Shaping a helical minibinder against a beta flower protein

The target is a 4-fold beta flower domain-containing protein from Cytophagales, and the sequence used here may be a single domain of it. Its binding site consists mostly of loop, with acidic side chains, hydrophobic side chains and exposed backbone lying close together.

Target sequence: MNRIVFTLLMLLGVGYFATTQAQSEKEKTIFDKNGEARGYLAEDNNIYLFTGEAVAYLTNSRQTNFKNVFGMNGDHLGWYTDGIFFNHQQKVVGFFEDAPNVTAQASLLIPDKYPKQPVFRRMAKPAPLKILTKPFGIFKWSSLEAFLRSGMR

Starting minibinder, 68 residues: MSLAEREEELVRALLAVRDAHADARRRYAESDSEEGQRIWEIERPEIREVRDRLRRELREVLRARAAQ

The predicted pose of the binder on its target:
């Protein structure tokens, strides 16, 4: 292999690596009450499992500063605000590591991400008329795995 | 340095960074607006960047050990 071809291949490889790392660092890992990473929020507002399957997505609400969490099956799963995910019982199911009001600690390791699979959202069912009453004080927890599974197609 | 020793070094560093992040979060909750803005906009992003780098390094060491 001549030096010109080798140099071009090395330059292409460096560019690809840097771009991939920057995109991965913009995605926010969602941790459960035990600090285990169960999924992540991507820039497309979809929540993915580390297998690459999209299971949920966020939508804005005109009436609140909370976001709605819908499953890919169209079910309303709960709410998001301030780095924290809540179910319909207003229990915390998950958090971003940077969430300001969570004392749970994230795991030291985050799984590798498999390539994202194609996303297919079913039509969203109406959101509940009752909305999240933003809780203060000590959080009550529920399973992130069960929350995400309930939104799978 | 051996891969095992490097792994131990990275785990200790990550635990220290996690403690720094928890301390910054606590101080943010107790802060006034000026101190809180500095912690949120300057200190926490710096801690996050170090954490993300150390996680990548630890992953690489764990892969190398699995290949032995």

The structures and binding outcomes described here all come from a predictive model, and none has been measured.

The main loop of the site runs from the target's acidic E97 and D98, through P100 and the hydrophobic L108, L109 and I110, to the acidic D112. The binder lays two arginine-rich helices against it. Each mutant is made from, and compared with, the best design so far, called the template. Substitutions always refer to the binder.

The mutant Y28S+W40M+R55L is predicted to bind more weakly than the starting design. In the template, Y28 and W40 rest against the target's P100, a typical pairing of aromatic rings with proline. R55, on helix 2, forms a salt bridge with the target's E97, hydrogen bonds to the backbone of S107 and L108, and lies against L108 and I110. Leucine cannot make those polar contacts, but the mutant has no reliable modelled position, and the loss could come from either patch.

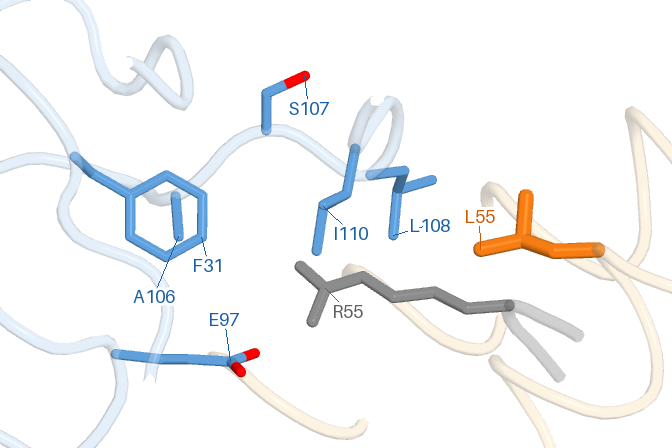
R55L near the target's E97, S107, L108 and I110, with the old side chain in gray, the new one in orange and target residues in blue. In every panel, a dashed line is a polar contact in that particular model; only those that persist from model to model count as bonds in the text.

A22Q+R55F+R56I is less likely to bind, by the model. The binder's A22 has no stable contact to lose, whereas R55 and R56 pair with the target's E97 and E25. Hydrophobic replacements cannot keep those salt bridges, which may be why the model finds no convincing placement.

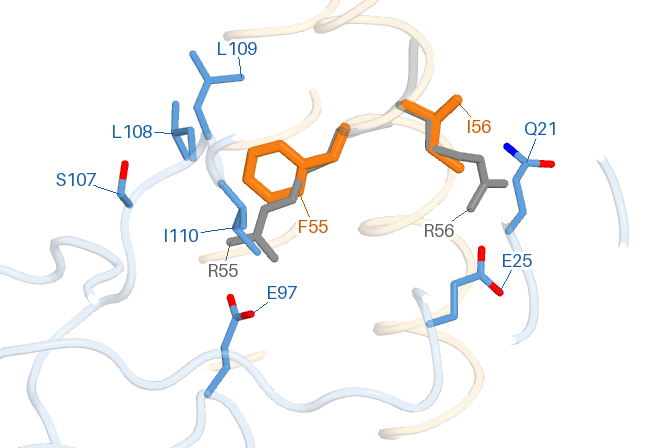
R55F+R56I laid onto the template's pose, near the target's E25, E97 and L108.

R25K, on helix 1, is predicted to bind much more tightly and becomes the template. The arginine touches the target's P100 and hydrogen bonds to the backbone of V102. The lysine bonds to the backbone of E97 and A99 as well as V102. Since the charge is unchanged, shape is the likely cause: a compact ammonium group can sit among converging carbonyl oxygens where a broad, flat guanidinium fits poorly.

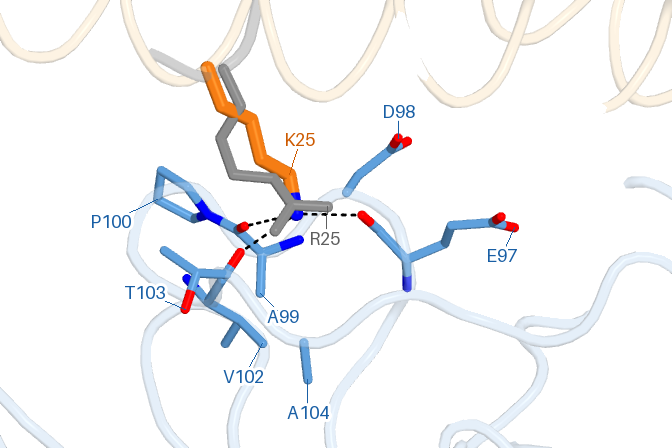
R25K beside the target's E97, A99, P100 and V102.

With S31G+R51A+L62R, binding becomes far less likely, by the model. S31 lies in the binder's loop and has no lasting target contact, R51 forms a salt bridge with the target's E97, and L62 rests on the target's L109. Glycine may loosen the turn between the helices, but without a dependable complex the three effects cannot be separated.

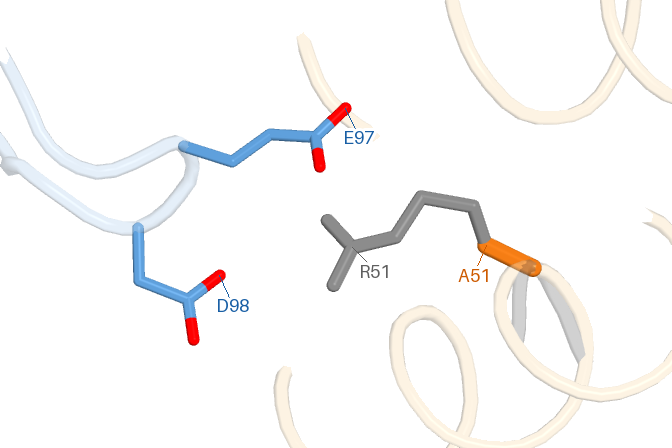
R51A laid onto the template's pose, beside the target's E97 and D98.

R18S+R51P+R56H is predicted to bind much more weakly. It removes arginines that hydrogen bond to the target's Q105 and pair with its E97 and E25, respectively. It also puts proline, which lacks a backbone amide hydrogen, inside helix 2. Lost charge and a distorted helix are both plausible reasons why the binder finds no settled position.

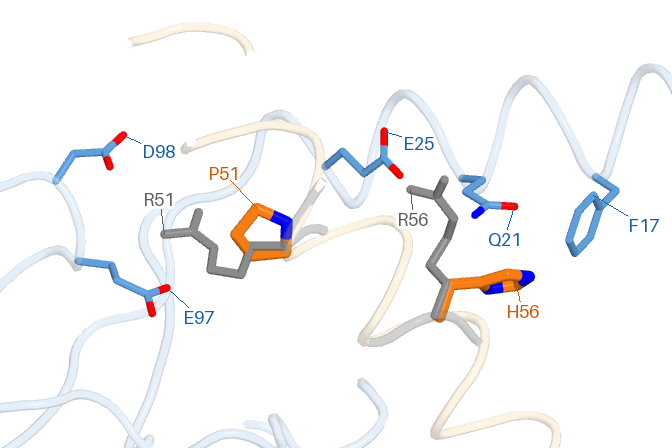
R51P+R56H laid onto the template's pose, with the target's Q21, E25, E97 and D98.

The model makes L15V+R55M+L62F far less likely to bind. The binder's L15 and L62 meet the target's L108 and L109, and both hydrophobic side chains now change shape. Methionine can mimic the aliphatic stem of R55, but not its salt bridge or its bonds to the target backbone. No trustworthy structure emerges to show which change matters most.

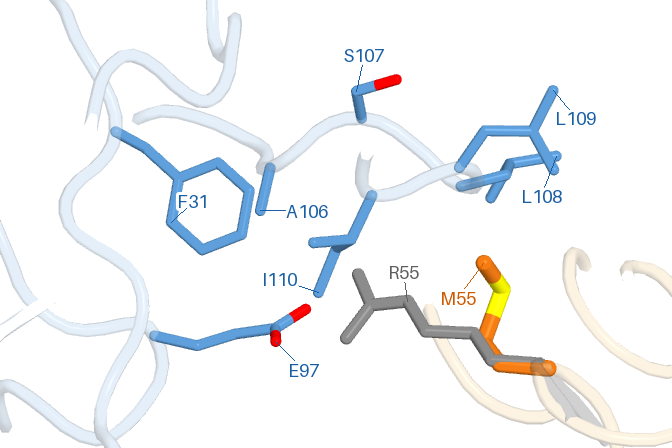
R55M laid onto the template's pose, near the target's E97, S107, L108 and I110.

For R18L+R59Y+L62I, the prediction is much weaker binding. Leucine cannot keep the hydrogen bond from R18 to the target's Q105, tyrosine cannot keep the salt bridge from R59 to the target's D112, and isoleucine alters the surface facing L109. The polar losses are reasonable suspects, although the mutant's placement is too uncertain to confirm this.

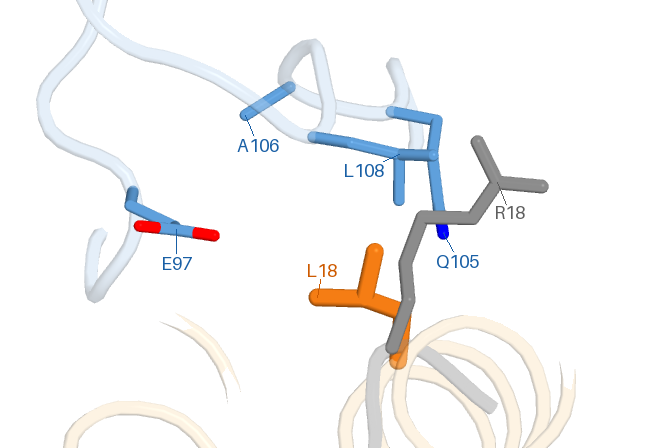
R18L near the target's E97, Q105, A106 and L108.

H21S+R44L+R51A is predicted to bind more tightly, and all three substitutions enter the template. S21 and A51 only graze the target's E97, giving up a hydrogen bond to D98 and a salt bridge to E97, respectively. L44 trades a salt bridge with the target's D98 for packing against D98 and P100. Elsewhere, the binder's K25 gains contact with P100, W40 moves from D98 to the target's D82, and R48 approaches the like-charged K28 of the target. Closer packing around P100 may outweigh the lost polar contacts, though no substitution can be credited alone. R51A, seen earlier in a losing combination, is tolerated here.

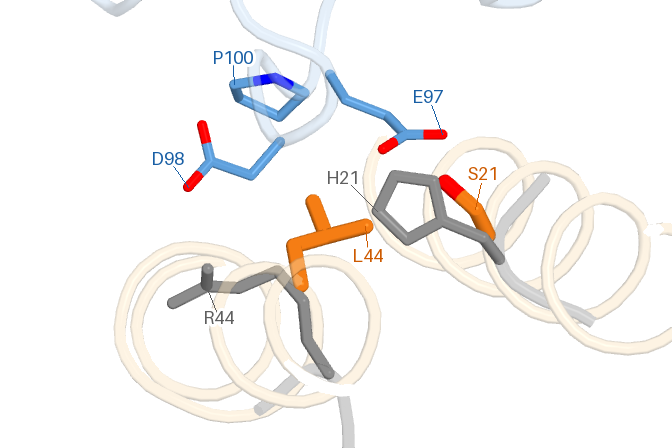
H21S+R44L beside the target's E97, D98 and P100.

K25L+W40K+R56T is far less likely to bind, by the model. Leucine has no side-chain donor to replace the bonds from K25 to the target backbone. The mutant also gives up the tryptophan ring against the target's D82 and P100 and the salt bridge from R56 to the target's E25, and it cannot be placed reliably. Given the effect of R25K alone, losing that lysine probably contributes.

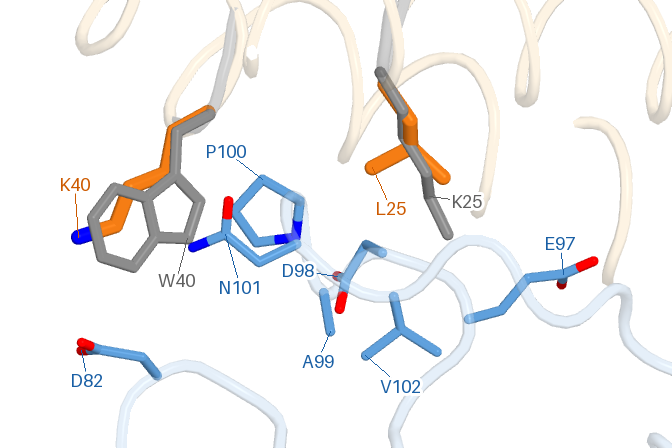
K25L+W40K laid onto the template's pose, with the target's D82, E97, A99, P100 and V102.

L62R alone leaves predicted binding about the same, and the template is kept. Arginine lies against the target's L109 just as leucine does, presumably using its aliphatic stem. This suggests that L62R was not the main trouble in S31G+R51A+L62R.

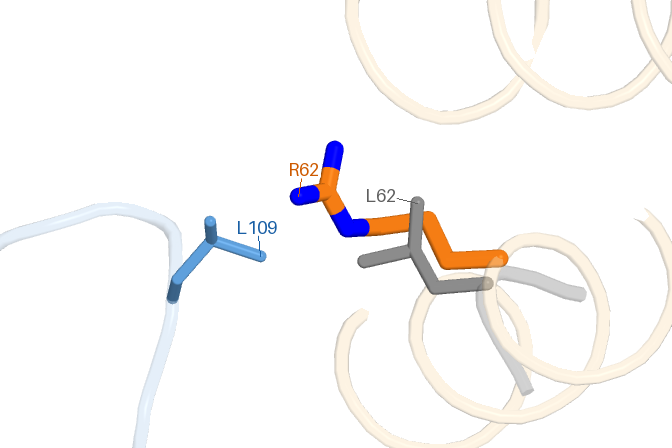
L62R beside the target's L109.

D23R+K25R+A51R is predicted to bind far more weakly. Position 23 has no persistent contact before or after. R51 recovers its salt bridge with the target's E97, but R25 merely touches D98, and the lysine's backbone hydrogen bonds are gone. The binder shifts, losing the packing of L44 and the contact of W40 with D82, while its E49 nears the target's similarly charged E25. Extra positive charge does not appear to make up for a poorer fit at position 25.

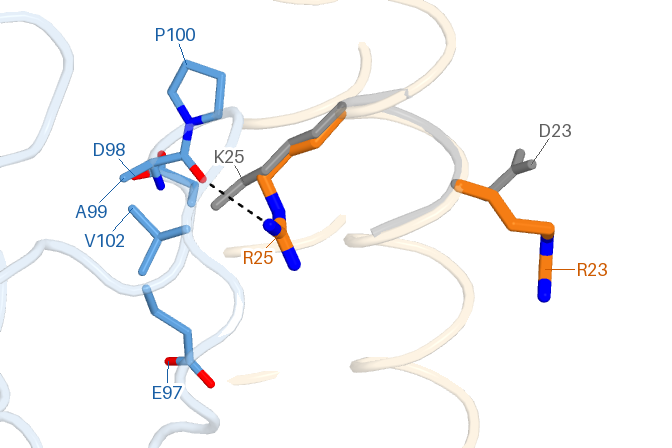
D23R+K25R with the old binder laid onto the new pose, showing the target's E97, D98, P100 and V102.

By the model, S21R+W40K+R55Y is much less likely to bind. R21 and K40 form new salt bridges with the target's E97 and D82, yet Y55 engages only I110, losing the arginine's links to E97, S107 and L108. The binder moves, with L58 and L62 leaving the target's L109 and L44 leaving D98. Every mutant so far that replaces R55 has fared worse, which suggests that it anchors helix 2, although it has never changed alone.

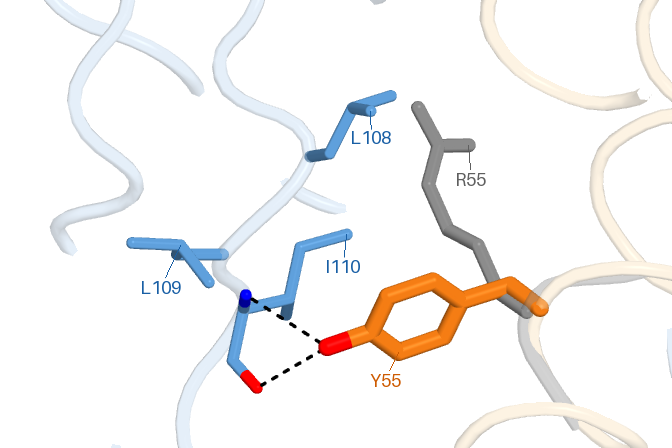
R55Y with the old binder laid onto the new pose, beside the target's L108, L109 and I110.

The single substitution R59P greatly weakens predicted binding. R59 lies against the target's D112 and forms a salt bridge with it. Proline removes that charge and probably disturbs helix 2, and the model no longer settles on a complex. Even one substitution can thus have two possible causes for its effect.

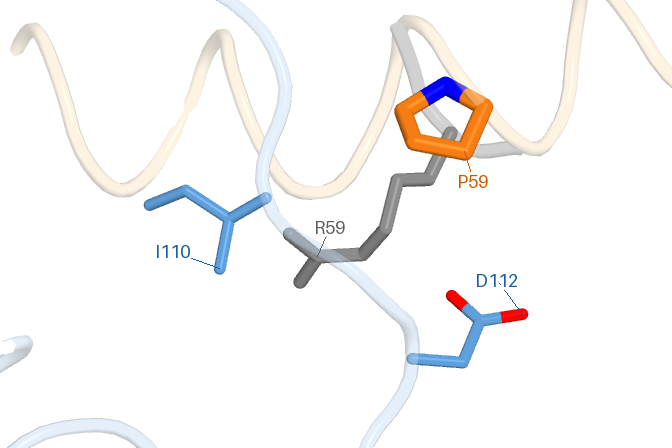
R59P near the target's I110 and D112.

A16R is about as likely to bind as the template, by the model, and is not carried forward. Neither side chain at this helix 1 position holds a contact with the target, so the added charge seems to have no partner.

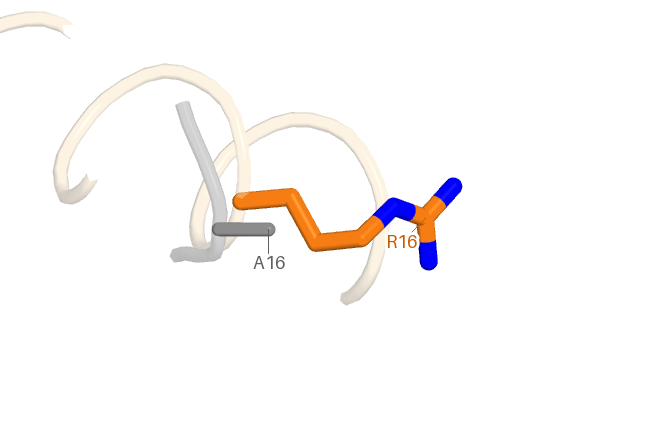
A16R, with no target residue close enough to be drawn.

R18Q+W40K+L62R is predicted to bind more tightly and becomes the template. Where R18 simply rests against the target's Q105 and L108, Q18 hydrogen bonds to E97, Q105 and the backbone of A106, a role suited to an amide that both donates and accepts. K40 keeps contact with the target's P100 and forms a salt bridge with D82, while R62 stays on L109. Since L62R alone changes little, the gain probably comes from Q18, K40 or both. The earlier mutants carrying W40K also lost K25 or R55, which may explain their different fate.

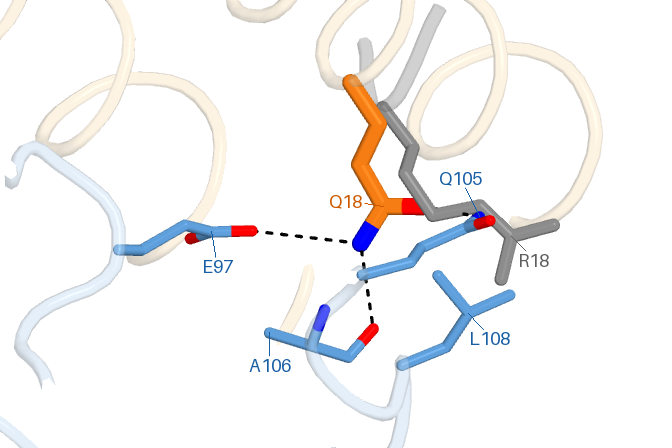
R18Q beside the target's E97, Q105, A106 and L108.

L44S+R59K+R63A makes binding far less likely, by the model. Serine is probably too small and polar to replace L44 against the target's D98 and P100. Further along helix 2, R59 and R63 both pair with the target's D112, and R59 also bonds to the backbone of I110. Lysine keeps the charge, but alanine does not. Weakening both ends of the helix together may explain why no clear bound position is found.

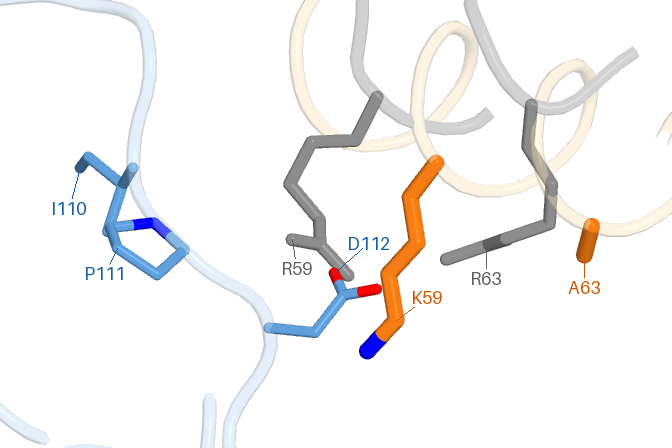
R59K+R63A near the target's I110, P111 and D112.

R48Q+A51K+R59K is predicted to bind more weakly, so the template stands. K59 preserves the contacts with the target's I110 and D112. Q48 removes the like-charge approach to the target's K28, but also the salt bridge with D98. Both Q48 and K51 now engage the target's E97, while Q18 loses its bond to E97 and L44 loses contact with D98. The mutant may be crowding E97 at the expense of D98.

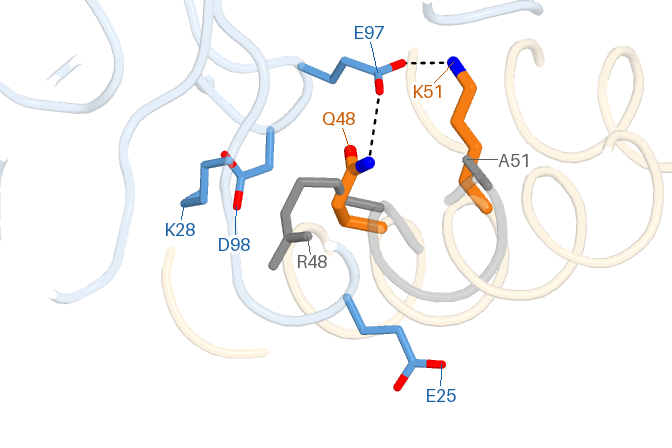
R48Q+A51K with the target's E25, K28, E97 and D98.

The best design overall is R18Q+H21S+R25K+W40K+R44L+R51A+L62R. It is predicted to bind much more tightly than the starting design, and its interface is modelled with confidence.

Final sequence: MSLAEREEELVRALLAVQDASADAKRRYAESDSEEGQRIKEIELPEIREVADRLRRELREVRRARAAQ

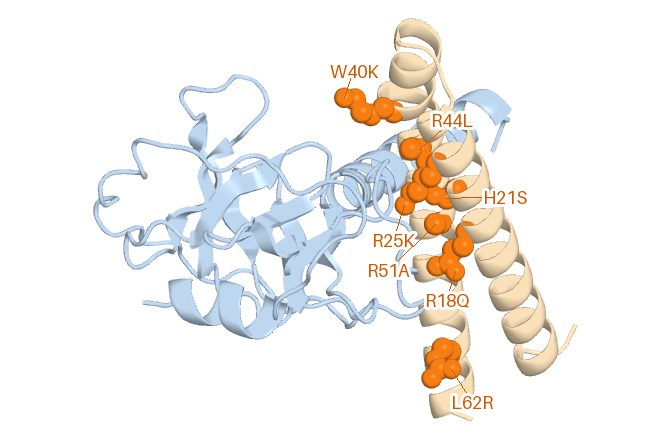
The whole final complex, with the target in pale blue, the binder in pale orange and the side chains that differ from the start as orange spheres.

The predictions favor a binder that hydrogen bonds to the backbone of the target's loop as well as matching its charges. The clearest preference is for lysine at binder position 25, facing the backbone of the target's E97, A99 and V102. Combined substitutions also support arginine at 55, linking the target's E97 to S107 and L108, and glutamine at 18, reaching Q105 and A106. Around the target's P100, the favored design places the aromatic Y28, the hydrophobic L44 and the long, basic K40, which also pairs with D82. The binder's L14, L15 and L58 cover the target's L108 and L109, helped by either leucine or arginine at 62. Its R48 and R56 meet the target's D98 and E25, while R59 and R63 share D112.

The predictions argue against proline within helix 2, against replacing K25 or R55, and against stripping partners from the target's P100 and D112 together. They give no reason to add positive charge for its own sake, whether away from the interface or around an E97 that is already engaged.